The target is a VapC family toxin of a type II toxin-antitoxin system, from an Acidobacteriota bacterium.

Target sequence: MNDKVFADTLYWVAVLNLKDQWHRQAVETRKLLGEIKIVTTETILIDVLNYFSEYGSLARKSAVDAVRTIMTDEEVEYLPHKSETFSAALDFYEKRLDKGYSLTDCVSMLTIKNLGLQEILTHDNHFEQESLTILL

Starting nanobody, numbered sequentially along the chain: DVQLVESGGGLVQPGGSLRLSCAASGDISPIFLMGWYRQAPGKQRELVATIMSERFTNYADSVKGRFTISRDNAKNTVYLQMNSLRPEDTAVYYCNAEALTDPKEGYDYWGQGTLVTVSS

Computed backbone of the complex, before any changes:
């Protein structure tokens, strides 16, 4: 039973950027999932905006508009950052120094596990190393 | 290039409904975000609603629960269903489209606007 999936930075970037090599797959996969909630975090949205920091002003404005849309959409469960999240992610980061995980990856991995989720809209293979199922 | 043509504006009594349409023509494939903005006399243009990737929506607090944005990709058209209209909804409503296909070639398209007047 799969009524929620997590979405990371790579999913949102793929949706936003029509030239992203994963754009079509991201859109098609979301359609195939049907009626679900997408879980994402403040850390992911920060990462999305950072991804666009080197882009032109119109692209950066569009990223802002997209992030605001994500934050308010009824099908998206947006999780604000908490200090406990940072501390737990930092501890996890320290336990995986050999894996090359970003702190954002660590927040996402812990969030997925704490919510009892298994599936993530991403093409980042790091999540498979933690026995999570990537959907792109 | 993309051209946006709004329709459906008009005069309506408080509590009434209108449906705005925005037909997009040209290279529609790059458009990922569309929306409606409005500008009342003497005020700045403000966001009403957006729709991203045909699925994710955002609404201004003042219209939430009364307005619904939707998109029909087969007709390249975005809609704004406006219910329970109030005099403060009186404004020129503008369709907007944003394309994010290349950082050097970001696009921001606007329609000419359609007037909505809510008056008894």
């Amino acid at each position: 039973m799969n009524d929620k999936v997590f979405a990371d930075t790579l999913y949102w970037v793929a949706v936003l950027n029509l030239k992203d090599q994963w754009h079509r797959q991201a859109v098609e996969t979301r359609k195939l999932l049907g009626e679900i909630k997408i879980v994402t975090t403040e850390t992911i949205l920060i990462d999305v905006l950072n991804y666009f920091s080197e882009y032109g002003s119109l692209a950066r404005k569009s990223a802002v508009d997209a992030v605001r849309t994500i934050m308010t959409d009824e099908e998206v469960e947006y999780l604000p950052h908490k200090s406990e999240t940072f501390s737990a992610a930092l501890d996890f980061y320290e336990k995986r120094l050999d894996k090359g995980y970003s702190l954002t990856d660590c927040v996402s991995m812990l969030t997925i596990k704490n919510l009892g989720l298994q599936e993530i809209l991403t093409h980042d293979n790091h999540f498979e190393q933690e026995s999570l199922t990537i959907l792109l | 290039d993309v051209q946006l043509v709004e329709s459906g504006g008009g005069l309506v009594q408080p509590g009434g409904s209108l449906r705005l349409s925005c037909a997009a023509s040209g290279d529609i494939s790059p458009i990922f975000l569309m929306g409606w903005y409005r500008q009342a006399p003497g005020k700045q243009r403000e966001l009403v609603a957006t729709i991203m990737s045909e699925r994710f929506t955002n609404y201004a607090d003042s219209v939430k629960g009364r307005f619904t944005i939707s998109r029909d990709n087969a007709k390249n058209t975005v809609y704004l269903q406006m219910n329970s209209l109030r005099p403060e909804d009186t404004a020129v409503y503008y369709c907007n489209a944003e394309a994010l296909t290349d950082p050097k070639e970001g696009y921001d398209y606007w329609g000419q606007g359609t007037l909505v007047t809510v008056s008894s």

All structures and binding outcomes here are computed predictions, not measurements.

The first mutant combines Leu33→Ile in CDR1 with Pro103→Glu in CDR3, and by the model's reckoning it binds more strongly than the starting design. Ile33 keeps leucine's contact with the target's Asp65 and adds neighbouring Ala66, suggesting that its branched shape suits this helix. Position 103 makes no lasting contact before or after. Elsewhere, the target's Leu16 exchanges the binder's Leu100 for Met52 as a partner. Both swaps are carried forward.

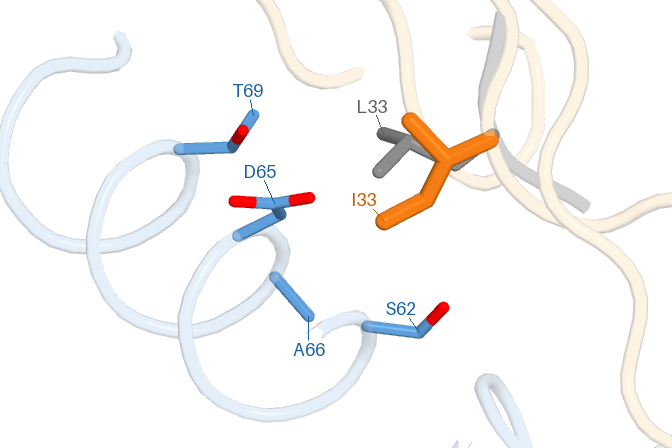
Leu33→Ile near the target's Asp65 and Ala66, with the old side chain gray, the new one orange and target residues blue. Throughout, dashed lines are the polar contacts of just the one model drawn; the text follows the consensus of the predictions, so the two can differ.

Lys104→Trp with Gly106→Trp probably brings a large loss of affinity. In the best design so far, Lys104 rests against the target's Tyr55 and shares a backbone hydrogen bond with Gly56, while Gly106 grazes Leu58 and Ala59. The mutant has no reliable pose, perhaps because two bulky rings crowd CDR3.

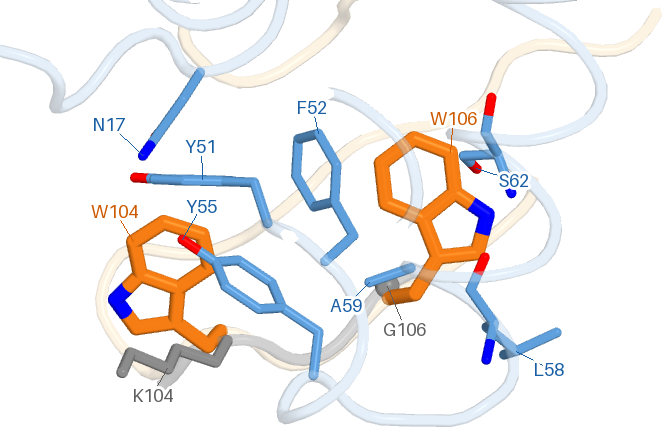
Lys104→Trp and Gly106→Trp overlaid on the earlier pose, near the target's Tyr55, Leu58 and Ala59.

Lys104→Ile with Glu105→Leu is predicted to be very harmful to binding. Glu105 only brushes the target's Gly56 and Ala59, so both charged side chains may be largely exposed to water, where hydrocarbons would gain little. The model cannot place this mutant with confidence.

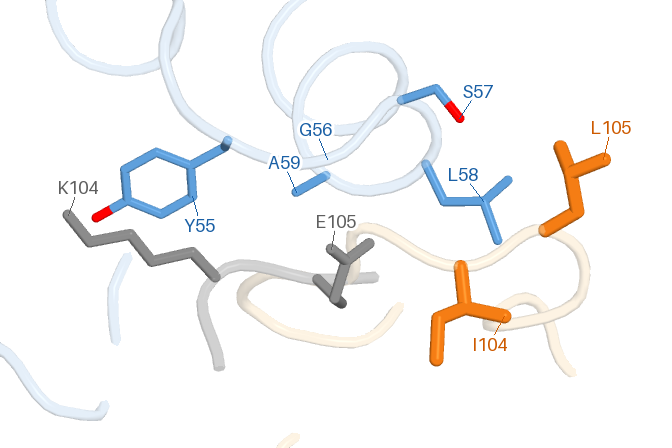
Lys104→Ile and Glu105→Leu overlaid on the earlier pose, near the target's Tyr55, Gly56 and Ala59.

In CDR2, Ser53→Thr with Asn58→Glu gives a much weaker computed binder than the best design so far. Ser53 hardly meets the target, but Asn58 lies against its Thr69 and Thr72 and hydrogen-bonds to the latter. Glutamate would remove the amide donor and bring negative charge near the target's Asp73, which may explain why no dependable pose emerges.

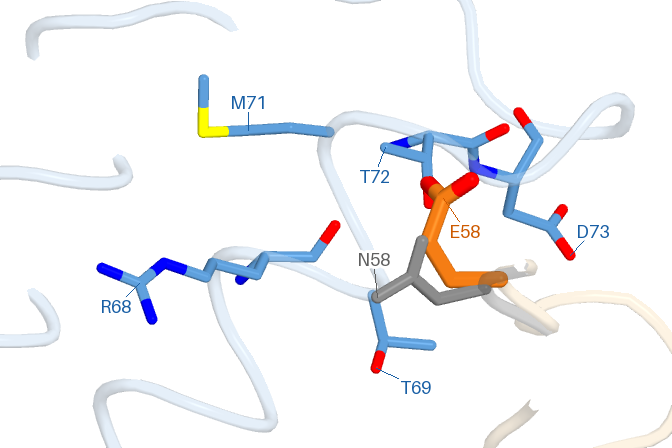
Asn58→Glu overlaid on the earlier pose, near the target's Thr69, Thr72 and Asp73.

The likely result of Phe32→Ile with Phe56→Glu is a steep fall in affinity. Phe32 in CDR1 contacts the target's Leu16 and Ser62, while Phe56 in CDR2 nestles among Trp12, Ile38, Asp73 and Val76. A carboxylate seems ill suited to that mostly nonpolar site with its acidic edge, and the mutant's position is unresolved.

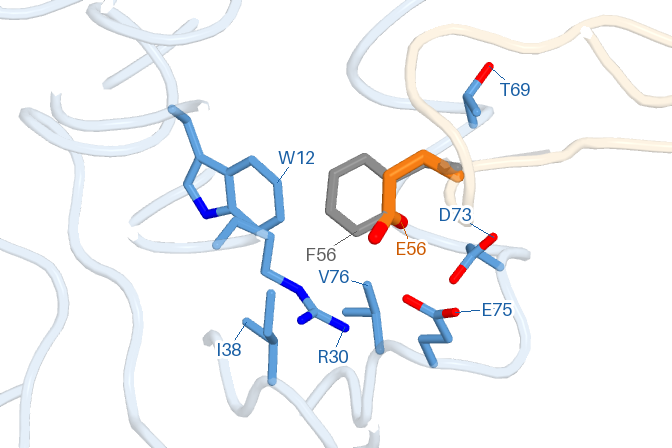
Phe56→Glu overlaid on the earlier pose, near the target's Trp12, Ile38, Asp73 and Val76.

Phe32→Tyr with Ile33→Leu is predicted to be of little consequence. Tyr32 keeps the ring's contacts and adds hydrogen bonds to the target's Ser62, while Leu33 gives up Ala66. A gain and a loss may cancel, or neither may matter much. Phe32 and Ile33 stay.

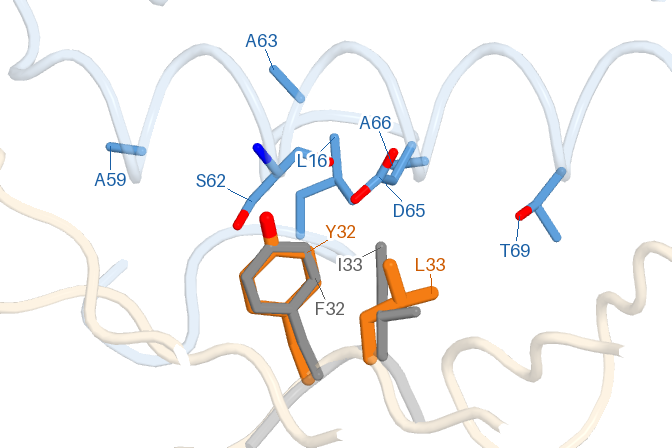
Phe32→Tyr and Ile33→Leu near the target's Leu16, Ser62, Asp65 and Ala66.

By the model's reckoning, Phe56→Asn with Glu98→Tyr binds far more weakly. Asparagine cannot match the ring's surface against the target's Trp12 and Val76. Glu98, in CDR3, hydrogen-bonds to the target's Ser62 despite lying near the like-charged Asp65, and tyrosine may be too large to replace it. No convincing pose remains to separate the effects.

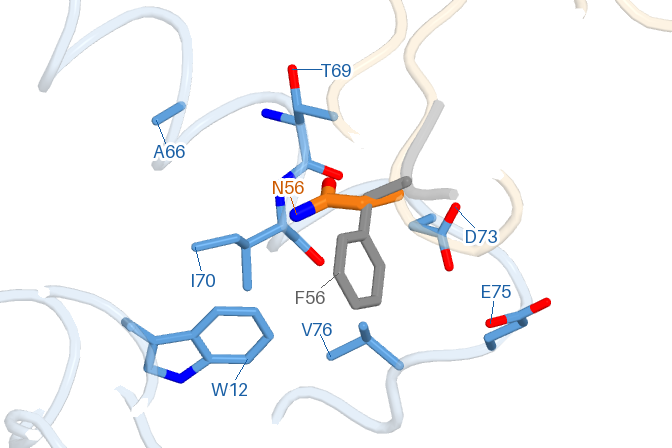
Phe56→Asn overlaid on the earlier pose, near the target's Trp12, Asp73 and Val76.

Thr57→Val with Lys104→Ala probably costs a great deal of affinity, and its placement is uncertain. Thr57 in CDR2 hydrogen-bonds through its backbone to the target's Thr72 and Asp73. Valine could in principle do likewise, but lacks a hydroxyl for these polar surroundings, and alanine removes most of the chain that meets the target's Tyr55.

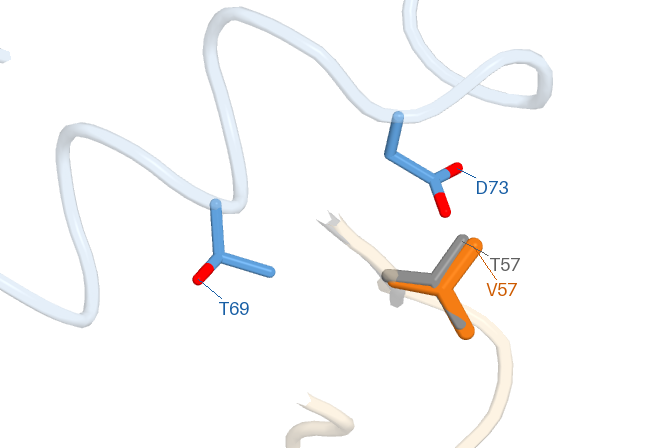
Thr57→Val overlaid on the earlier pose, near the target's Thr69 and Asp73.

Thr57→Ile with Glu98→Asp is also expected to harm binding severely. Isoleucine again puts hydrocarbon beside the target's Asp73, while aspartate keeps the charge but may fall short of the target's Ser62. Without a trustworthy pose, either could be responsible.

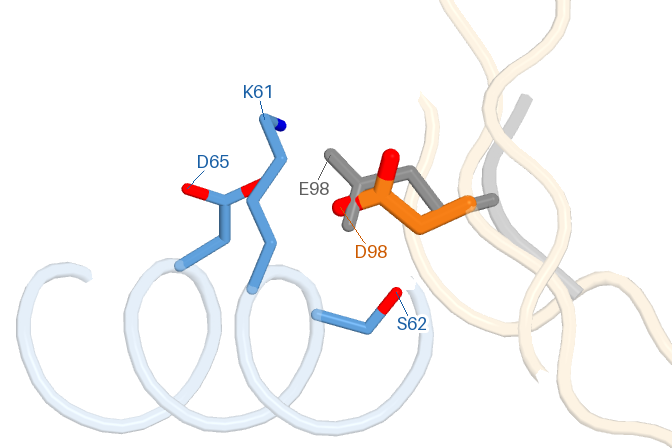
Glu98→Asp near the target's Lys61, Ser62 and Asp65.

Pro30→His with Glu98→Thr makes a far weaker predicted binder, again without a clear pose. Pro30 in CDR1 only skims the target's Leu18. Threonine removes the repulsion between position 98 and the target's Asp65, yet the pair still suffers, hinting that glutamate's reach to Ser62 matters more.

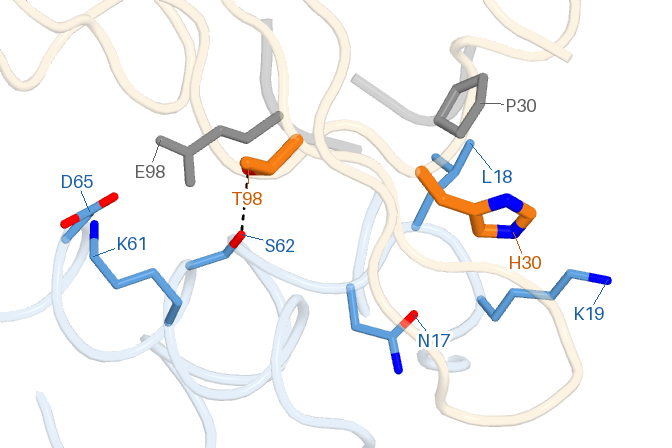
Pro30→His and Glu98→Thr near the target's Leu18, Ser62 and Asp65.

Ser53→Ile with Lys104→Gly probably lowers affinity. Ile53 gains contact with the target's Val15, but Gly104 scarcely reaches Tyr55 and loses the backbone bond to Gly56. The salt bridge from the binder's Asp102 to the target's Lys19 also disappears, suggesting that lysine helps hold CDR3 in place.

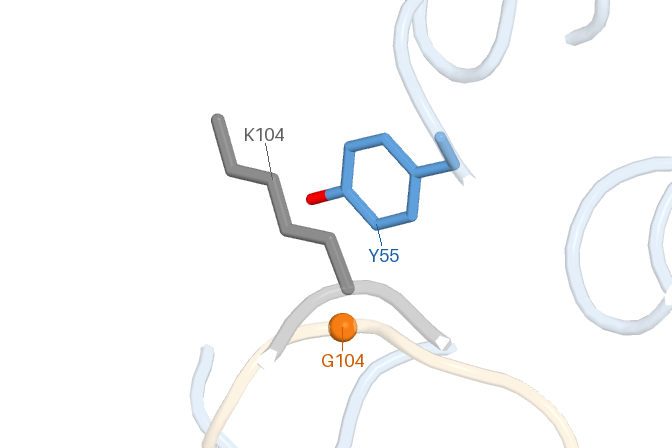
Lys104→Gly beside the target's Tyr55.

Pro30→Ser with Phe56→Tyr is predicted to benefit binding. Ser30 stays at the fringe, by the target's Leu18. Tyr56 gives up Ile38 but keeps Trp12, Asp73 and Val76, and adds hydrogen bonds to the target's Tyr11 and Arg30. An aromatic ring with a polar tip plausibly explains the gain, although the swaps are not tested apart. Both join the best design so far.

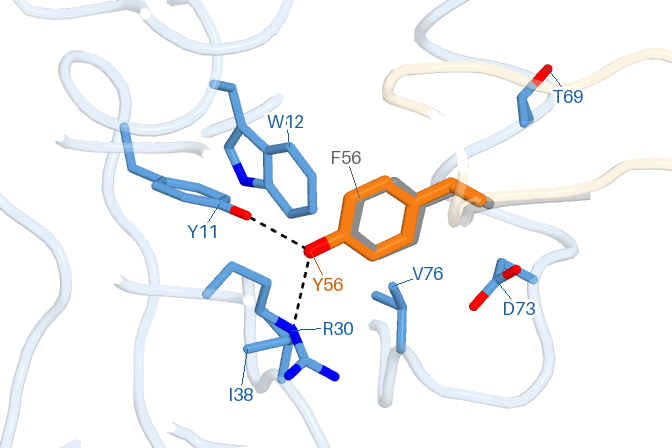
Phe56→Tyr among the target's Tyr11, Trp12, Arg30, Asp73 and Val76.

The model rates Tyr56→Pro with Asp102→Leu a much weaker binder and finds no secure pose. Proline removes the ring and its hydrogen bonds while constraining the CDR2 backbone. Leucine cannot replace the salt bridge to the target's Lys19.

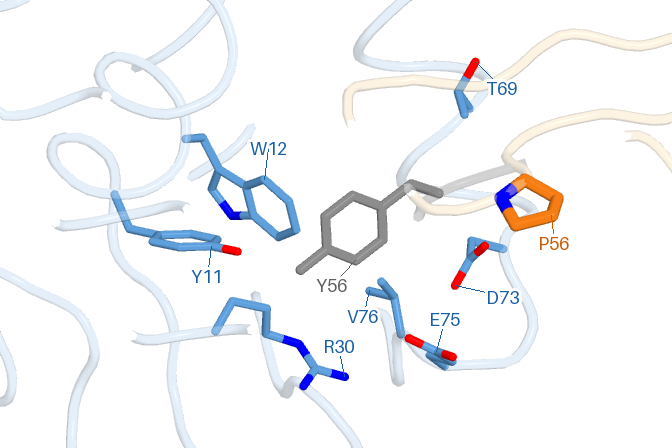
Tyr56→Pro overlaid on the earlier pose, near the target's Tyr11, Trp12 and Arg30.

Phe32→Asn with Gly106→Ala is a probable loss. Asn32 leaves the target's Leu16, Phe52 and Ser62 for Tyr55, and Ala106 merely brushes Gly56. The binder's Ser53 gains a hydrogen bond to the backbone of the target's Val15, but Ile33, Glu98 and Asp102 all lose contacts. The binder seems to shift without the ring at 32.

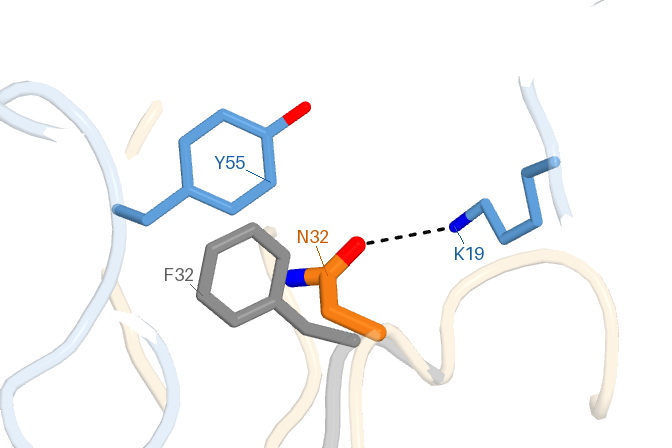
Phe32→Asn near the target's Lys19 and Tyr55, with the old binder overlaid on the new pose.

Ser53→Glu with Tyr56→Arg is computed to be highly damaging, leaving the pose in doubt. Glutamate brings charge toward the target's nonpolar Val15 and Val27. Arginine might pair with the target's Asp73, but it sacrifices the ring and could be repelled by Arg30.

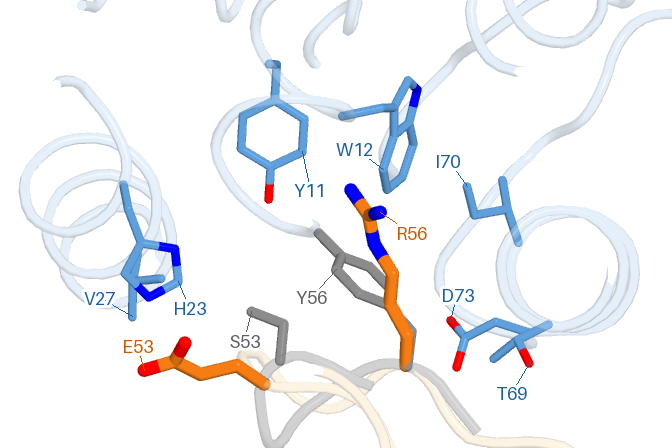
Ser53→Glu and Tyr56→Arg overlaid on the earlier pose, near the target's Trp12, Val27 and Asp73.

Ser29→Phe with Thr57→Ser binds more weakly, by the model's reckoning. In CDR1, Phe29 finds no stable partner where serine grazed the target's Leu18 and Lys19. Ser57 keeps the backbone bond to the target's Asp73, and small gains and losses elsewhere do not clearly explain the decline.

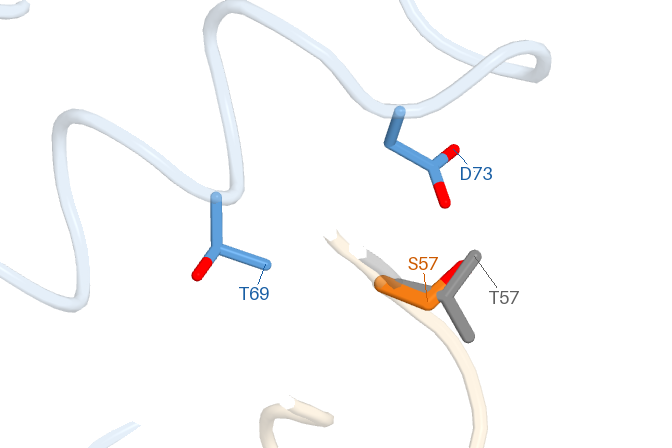
Thr57→Ser near the target's Thr69 and Asp73.

Tyr107→Asp with Asp108→His, at the end of CDR3, probably raises affinity. Position 107 remains marginal, just reaching the target's Leu58. His108, unlike the aspartate before it, lies against Leu58 and Lys61 and hydrogen-bonds to Ser62 and the Leu58 backbone. A ring that both packs and hydrogen-bonds is the likelier source of the gain. Both swaps are kept.

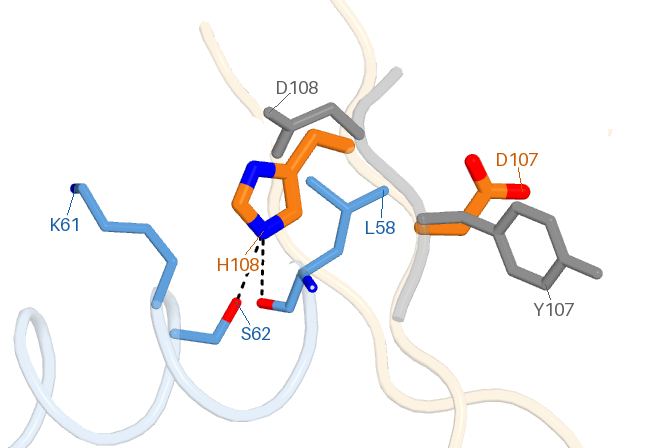
Tyr107→Asp and Asp108→His near the target's Leu58, Lys61 and Ser62.

Tyr56→Val with Gly106→Ile is predicted to be very harmful and yields no credible pose. Valine is nonpolar but too short to stand in for tyrosine between the target's Trp12 and Arg30, and isoleucine may crowd the loop near the target's Leu58 and Ala59.

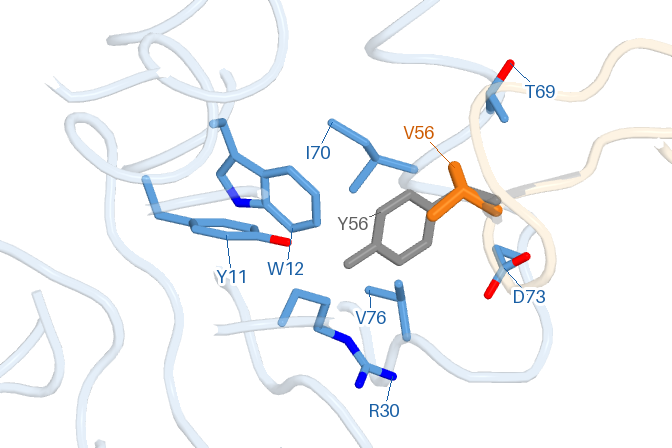
Tyr56→Val overlaid on the earlier pose, near the target's Tyr11, Trp12, Arg30 and Val76.

The best design overall carries Pro30→Ser, Leu33→Ile, Phe56→Tyr, Pro103→Glu, Tyr107→Asp and Asp108→His. It is predicted to bind far better than the starting nanobody, with moderate confidence in the modelled interface.

Final sequence: DVQLVESGGGLVQPGGSLRLSCAASGDISSIFIMGWYRQAPGKQRELVATIMSERYTNYADSVKGRFTISRDNAKNTVYLQMNSLRPEDTAVYYCNAEALTDEKEGDHYWGQGTLVTVSS

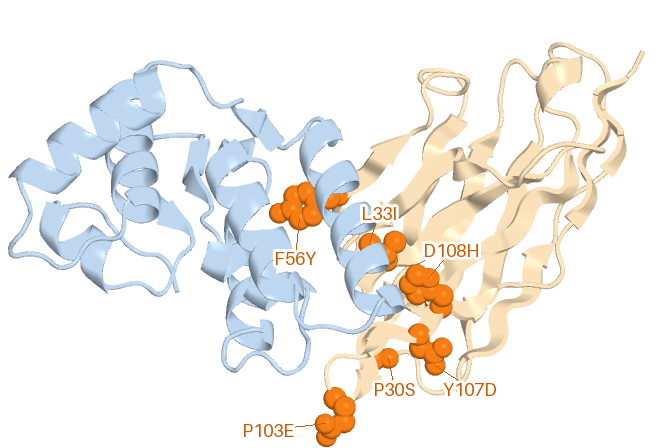
The final complex, with the target pale blue, the binder pale orange and side chains that differ from the start as orange spheres.

The predictions favor a binder that covers the target's helix from Leu58 to Thr72 and the nonpolar patch around Trp12. In CDR2 they favor an aromatic ring at 56, with tyrosine reaching the target's Tyr11 and Arg30, flanked by nonpolar Met52 and polar Thr57 and Asn58. The untested Thr50 and Arg55 add a hydrogen bond to the target's Thr69 and a salt bridge to Glu75. CDR1 does best with phenylalanine or tyrosine at 32 and a branched hydrocarbon at 33. In CDR3, the favored residues are Glu98 and His108 at the target's Ser62, Asp102 opposite Lys19, and Lys104 against Tyr55.

Because swaps come in pairs, individual effects remain inferences. Even so, the predictions argue against losing the ring at 32 or 56, putting hydrocarbon at 57, replacing Glu98 or Lys104, or enlarging Gly106.